Biochemist: The target is YhcF, a GntR-family transcriptional regulator: MELTVDPSDPLPPYEQVRRRLHDLITAGALADDERLPPVRQLAGDLGLAAGTVARAYKLLEEEGLLLTRRGAGTRVRRSAGAGPRGRLLGEQTATFVARARELGFTADEIRRAVDGAL

The starting binder is a nanobody: EVQLVESGGGLVQPGGSLRLSCAASGFTFSDYYMSWVRQAPGKGLEWIGRINPDGTTNYNPSLESLVTISRDNSKNTLYLQMNSLRAEDTATYYCARHKEPWGLFIPGKAYWGQGTTVTVSS

Predicted complex (target, then binder):
């Protein structure tokens, strides 16, 4: 339940943070419109580079689970992907994307590959 | 010294109800977010819900219809009412305090009680 990074997990640190935050949001533990800590604060609290946390936040924004607004910070947006069914798909997608990025594929290449497989 | 002591656990039949209490001391209770979390045998922690300093609540959507969290700031006590209990609700139930809504999930930012065990069995 805690936001921690396991060095022995094959997933990159940013994906581990993304997955944990995703699970907390879908479980309601981070409520809709609730503010998240600033990137630097969370990175400091977790002992991670700020870029690692920033990447996790960006990925969650792309998934529609976070929204960043100037002056309001980053907030939870529970517009899609909530519930057990969305969690199942989200977990599979996260594993695929993390592996694809390790192999050097860009976000656009990953999107095209997914589109082609649909 | 900060203390959180859960009580009210025990054996209850399926379909029954139970109210757990969490007695707090050593801090200004009304200033803190308070959460209930449970752990079934051999399972990970599952967040049940939270009550905020302003008295509003947030719940795990899968449990929302079965549980009610309240607090009595005059008694420094947090409550968890559980209804329509099932065998799968058998778990150790913990209360935890945290200063920020996300504090429960940051290592070192939450203080946890020792838990009270609920067994749902015929």

Where do they meet?

Structural biologist: Numbering each chain sequentially, the target offers hydrophobic residues, including L3, L24, L30 and P37, alongside acidic E34 and D45. The binder's CDR3 supplies W102 and F105 for packing, while its K109 pairs with target D45 and its CDR2 R50 with target E34. All structures and binding changes here are computed, without confirmation by measurement.

Biochemist: The opening round swaps P107K in CDR3. Does that leave binding unchanged?

Structural biologist: Yes, predicted binding is about the same. Proline only grazes target E2, L3, T4 and L46, and lysine only grazes E2, forming no salt bridge. The starting design stays.

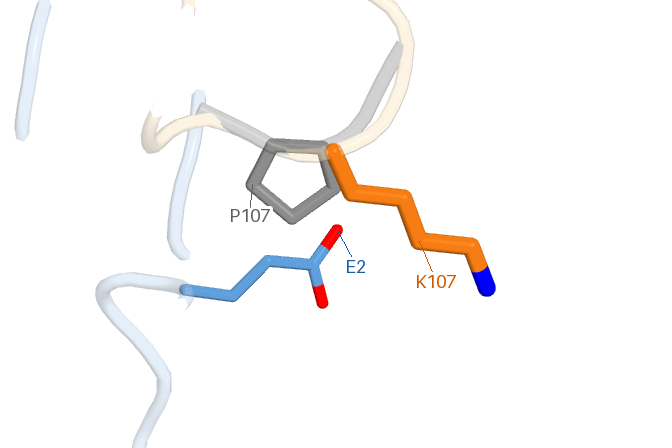
P107K near target E2, with old side chains gray, new ones orange and target residues blue. Throughout, dashed lines are the polar contacts of just the one model drawn; a bond that most other predictions lack is treated as absent in the text.

Biochemist: Would A110G in CDR3 compromise the binder's hold?

Structural biologist: Unlikely; the modelled hold stays about the same. Neither residue steadily touches the target. Binder N58 gains a hydrogen bond to target G28's backbone, but the swap isn't kept.

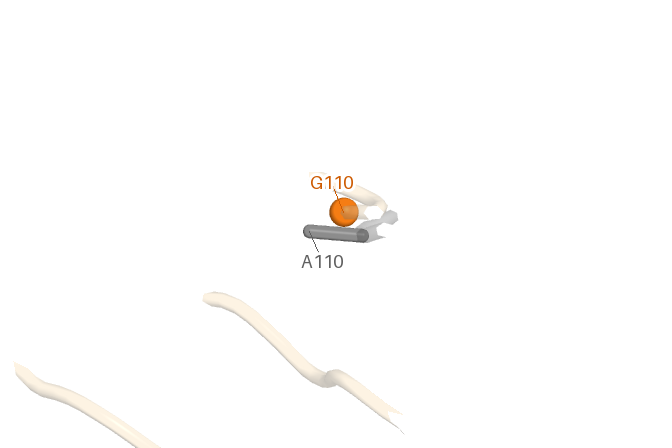
A110G, with no target residue close enough to draw.

Biochemist: True or false: W102L+G103Q in CDR3 would outperform the best design so far.

Structural biologist: True, it is predicted to bind better, and both swaps carry forward. Tryptophan lies against target R35, L36 and P37, whereas leucine nestles among L3, L21, L30, P37 and L42. Glutamine brushes target D45, where glycine had no steady contact, and binder E100 gains a hydrogen bond to target Q41. Leucine plausibly fits the hydrophobic pocket better, though neither swap is isolated.

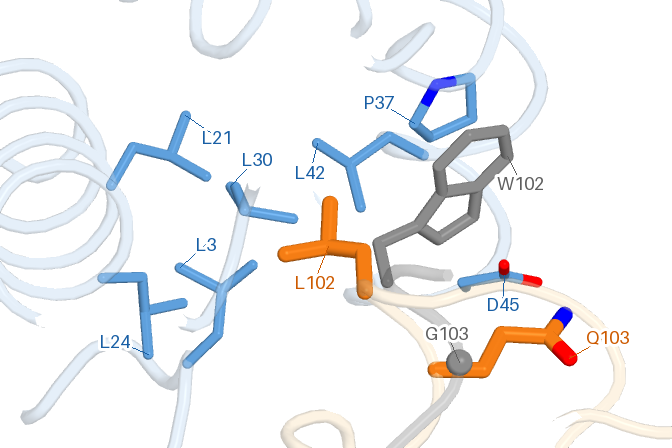
W102L+G103Q with target L3, L21, L30, P37, L42 and D45.

Biochemist: I need something at least as good as that. Does R50N+P101L clear the bar?

Structural biologist: No, it falls far short in the prediction, with no reliable bound arrangement. Binder R50 had bonded to target E34 and the A29 backbone, while CDR3's P101 rested against that same glutamate. Short, neutral asparagine probably cannot replace arginine, but either swap could be responsible.

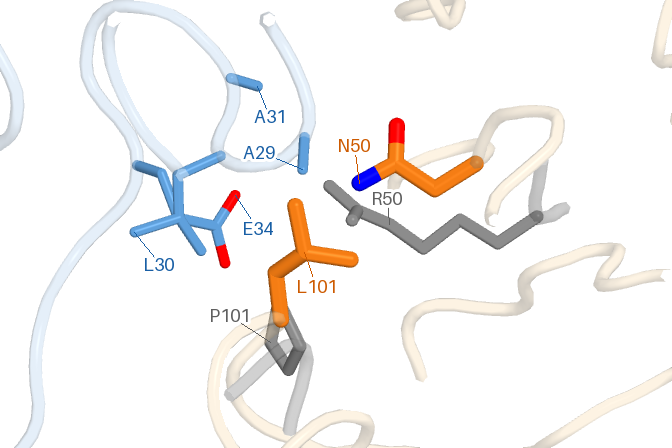
R50N+P101L with target A29, L30, A31 and E34.

Biochemist: Does N58M+I106R make the binder stickier?

Structural biologist: No, it is modelled as far less sticky, with no convincing placement. CDR2's N58 only skimmed target G28 and A31, but CDR3's I106 packed against target L3, D45 and L46. A charge beside those leucines may be costly.

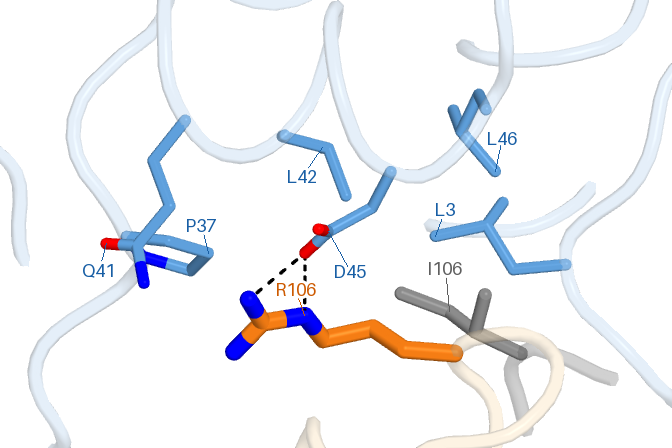
I106R with target L3, L42, D45 and L46.

Biochemist: Is F105L+K109G likely to hurt the interaction?

Structural biologist: Yes, severe harm is predicted, and the new contacts are uncertain. Binder F105 had covered target M1, L24 and A29 and bonded backbone to backbone with L3. Shrinking it while removing the lysine's salt bridge to target D45 may loosen two anchors.

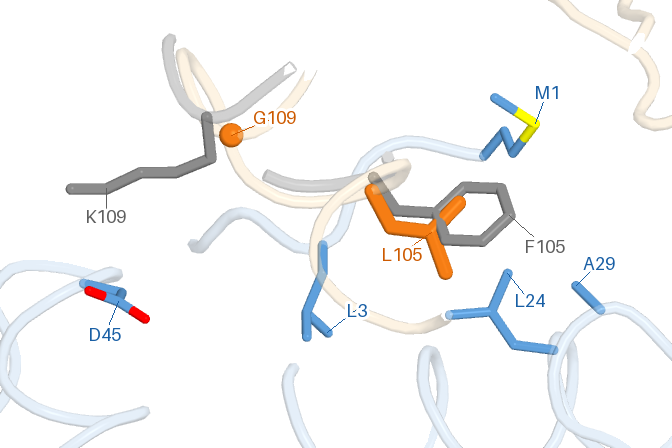
F105L+K109G with target M1, L3, L24, A29 and D45.

Biochemist: Does R50D+L102V leave binding unchanged?

Structural biologist: No, computed binding drops sharply, and no dependable complex emerges. Aspartate could repel target E34, which arginine attracted, and valine may underfill leucine's pocket.

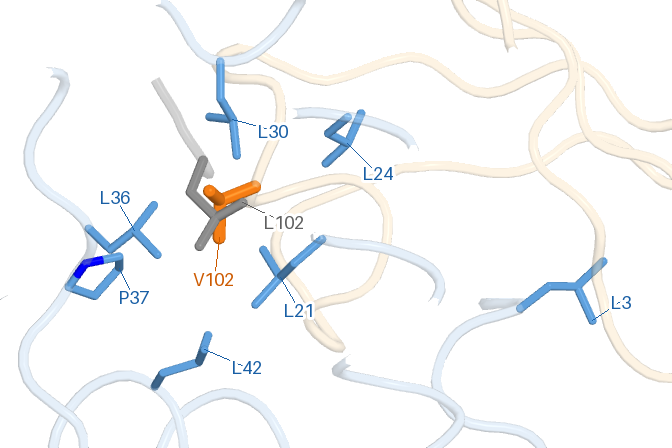
L102V with target L3, L21, L30, P37 and L42.

Biochemist: Would L102V+I106M compromise the hold?

Structural biologist: Yes, the expected hold is much weaker. Of leucine's pocket partners, valine keeps only target P37. Methionine retains isoleucine's partners and adds target L42, so the shortened side chain at binder position 102 is the likelier cause.

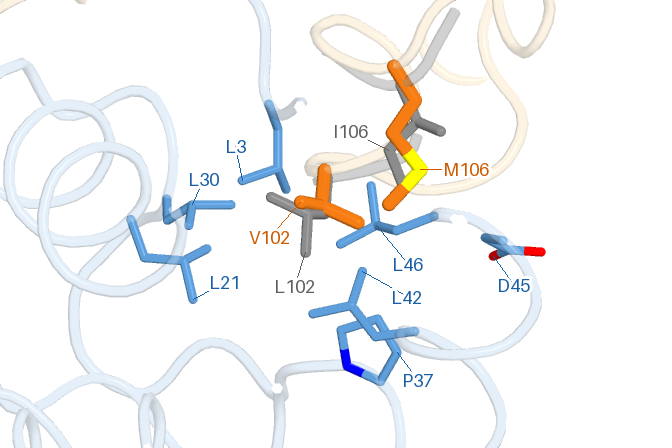
L102V+I106M with target L3, L21, L30, P37, L42 and L46.

Biochemist: True or false: K109N would outperform the best design so far.

Structural biologist: False, it is predicted to underperform. The salt bridge and packing with target D45 give way to a hydrogen bond, and binder E100 loses its bond to target Q41. Positive charge seems useful here.

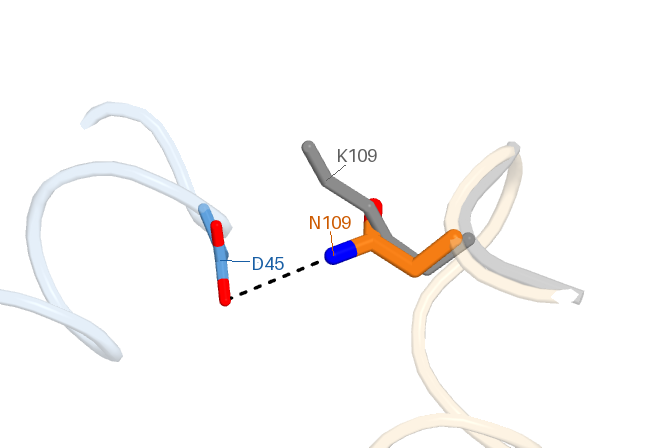
K109N with target D45.

Biochemist: Does L102G+F105L at least match the best design so far?

Structural biologist: No, it is computed to fall far short, without a trustworthy pose. Glycine has no side chain for the pocket, and leucine lacks the ring that lay against target L24 and A29, so much hydrophobic packing is presumably lost.

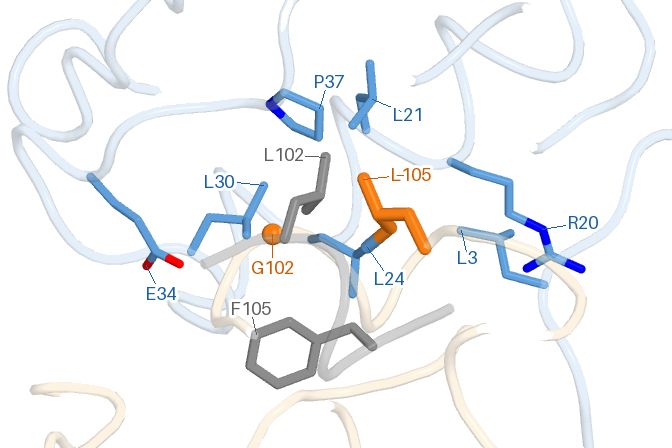
L102G+F105L with target L3, L21, L24, L30 and P37.

Biochemist: Does N58I make the binder stickier?

Structural biologist: Yes, it is predicted to be stickier, and the swap is kept. Asparagine only skimmed target G28 and A31, whereas isoleucine settles against A31, whose methyl group probably suits a nonpolar partner. Meanwhile, binder E100 loses its bond to target Q41 and sits near the like-charged D45.

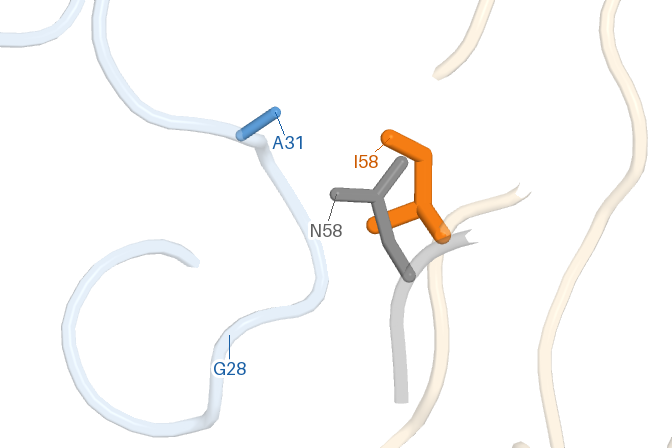
N58I with target G28 and A31.

Biochemist: Is R50D+Y59R+L102M+P107N likely to hurt?

Structural biologist: Yes, the modelled interaction suffers greatly. Aspartate loses arginine's bonds to target A29 and E34. Methionine gains target L36 but gives up L3 and L42. CDR2 position 59 loses a faint touch on target G28, and position 107 trades packing on target T4 for a backbone hydrogen bond to E2. The losses at 50 and 102 look most important, but aren't isolated.

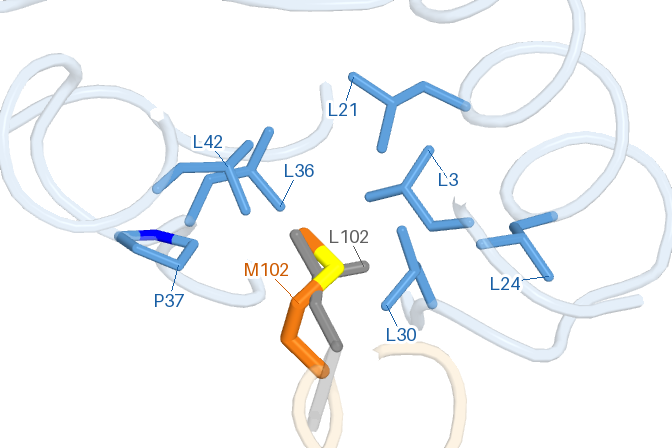
L102M with target L3, L21, L30, L36, P37 and L42.

Biochemist: Does P101A leave binding unchanged?

Structural biologist: No, predicted binding goes down. Both residues rest on target E34, so that contact doesn't explain it. Binder Q103 loses a hydrogen bond to target D45, and framework P61 leaves target G28, perhaps because the binder shifts.

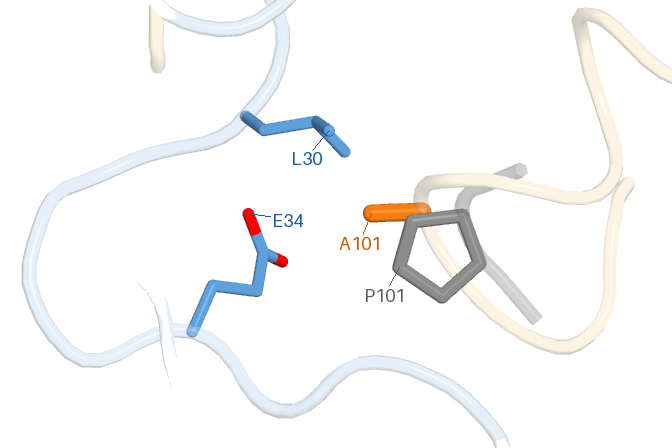
P101A with target L30 and E34.

Biochemist: Would I106Y compromise the hold?

Structural biologist: Yes, the computed hold weakens greatly. Tyrosine adds target L42 and D45 to isoleucine's L3 and L46, but D45 loses its bonds with binder Q103 and K109. In this setting, the ring may crowd out those polar partners.

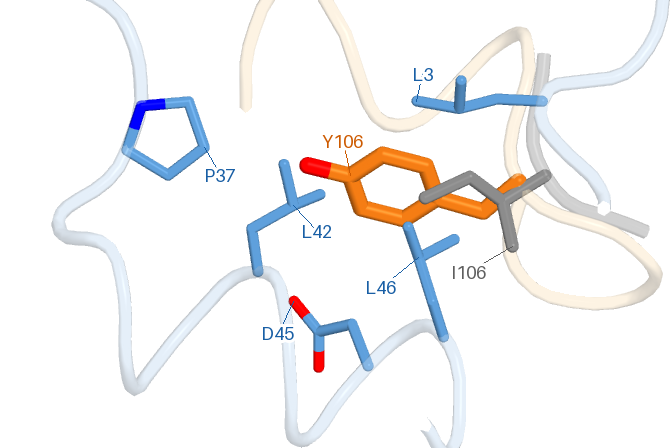
I106Y with target L3, P37, L42, D45 and L46.

Biochemist: True or false: N52V+E100L+P101A+I106Y would outperform the best design so far.

Structural biologist: True, it is expected to bind better, and all four swaps carry forward. Binder position 100 sheds its negative charge near target D45 and now packs against target P37. Tyrosine packs as in the previous round but also hydrogen-bonds to D45, which again loses binder Q103. Alanine only brushes target L30 and E34, and CDR2 position 52 grazes E34 before and after. P101A and I106Y each lower predicted binding alone, so context matters. Relief of repulsion by E100L is a plausible explanation, though unproven.

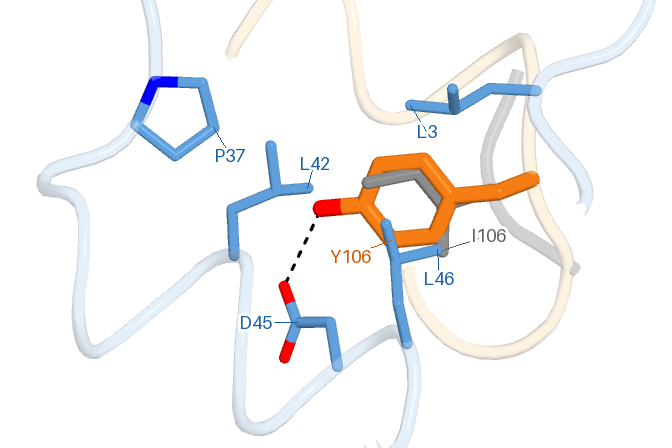
I106Y with target L3, P37, L42, D45 and L46, the old binder overlaid on the new pose.

Biochemist: Does A101P+L102Y+F105L+Y106I clear that bar?

Structural biologist: No, predicted binding falls far short, with no reliable arrangement. Tyrosine may be too bulky for the pocket binder L102 filled, while the ring at 105 and the hydroxyl bonding to target D45 both disappear. Their effects cannot be separated from the restored proline's.

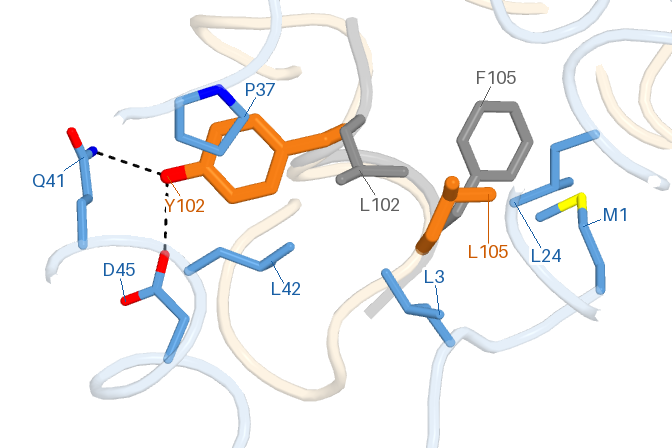
L102Y+F105L with target M1, L3, L24, P37 and L42.

Biochemist: Does F105L alone make the binder stickier?

Structural biologist: No, it is modelled as far less sticky, and its placement becomes uncertain. Leucine could in principle keep the backbone bond to target L3, which suggests that the ring's fit against target L24 and A29 is what matters.

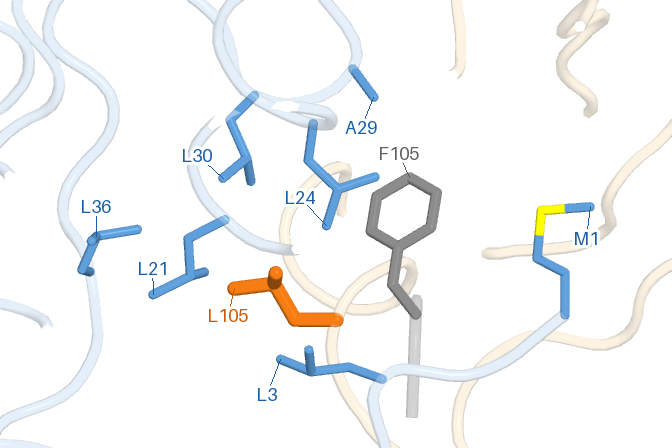
F105L with target L3, L21, L24, A29 and L30.

Biochemist: Is F105I likely to hurt?

Structural biologist: Yes, a large loss is predicted, again without a credible complex. Branched isoleucine apparently cannot reproduce a flat ring's packing on target L24 and A29, despite being hydrophobic.

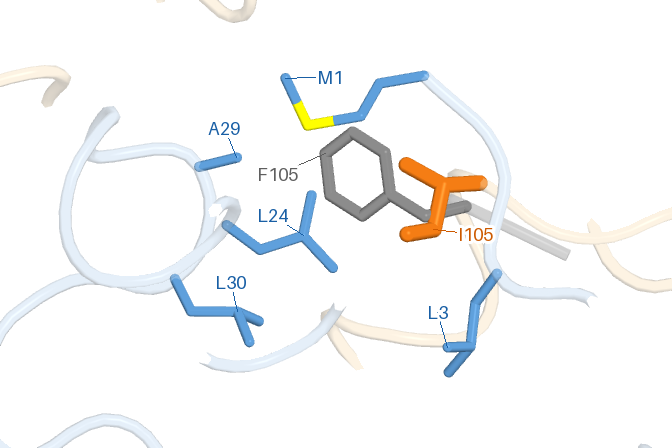
F105I with target M1, L3, L24, A29 and L30.

Biochemist: Does R50Q+F105Y leave binding unchanged?

Structural biologist: No, computed binding falls steeply. Tyrosine keeps phenylalanine's contacts, adding target L30 and a hydrogen bond to the A29 backbone. Glutamine loses arginine's bond to that backbone and reduces the target E34 salt bridge to a hydrogen bond. That points toward losing arginine, though burying tyrosine's hydroxyl could also cost something.

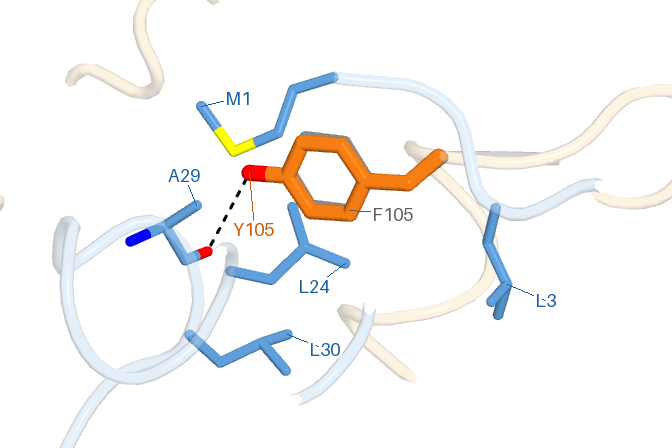
F105Y with target M1, L3, L24, A29 and L30.

Biochemist: Which design is best overall?

Structural biologist: The one carrying N52V+N58I+E100L+P101A+W102L+G103Q+I106Y, with a confidently modelled interface and far better predicted binding than the start: EVQLVESGGGLVQPGGSLRLSCAASGFTFSDYYMSWVRQAPGKGLEWIGRIVPDGTTIYNPSLESLVTISRDNSKNTLYLQMNSLRAEDTATYYCARHKLALQLFYPGKAYWGQGTTVTVSS

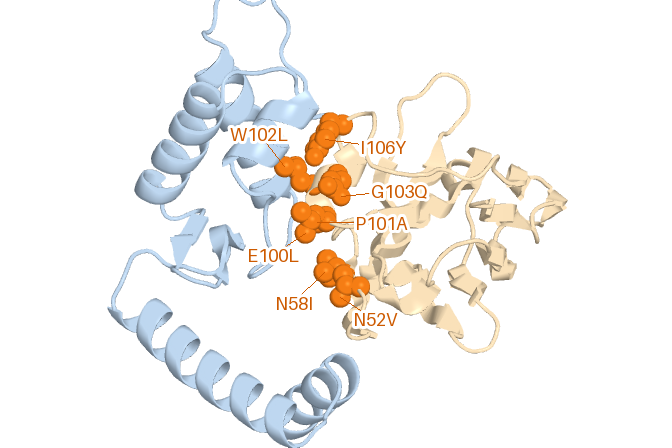
The final complex, with the target pale blue, the binder pale orange and changed side chains as orange spheres.

Biochemist: What does this target want from a binder?

Structural biologist: The predictions favor a closely fitted hydrophobic CDR3, with leucine at 102 in the pocket around target L21 and L30, and phenylalanine at 105 against target L24 and A29. Around that core, they favor positive charges, with binder R50 facing target E34 and binder K109 beside target D45, plus isoleucine at 58 over target A31. Tyrosine at 106 is favored only alongside its accompanying swaps, which include leucine at 100 on target P37. They argue against shrinking or enlarging binder L102, replacing the F105 ring with an aliphatic chain, removing either positive charge and, more tentatively, leaving an acid beside target D45.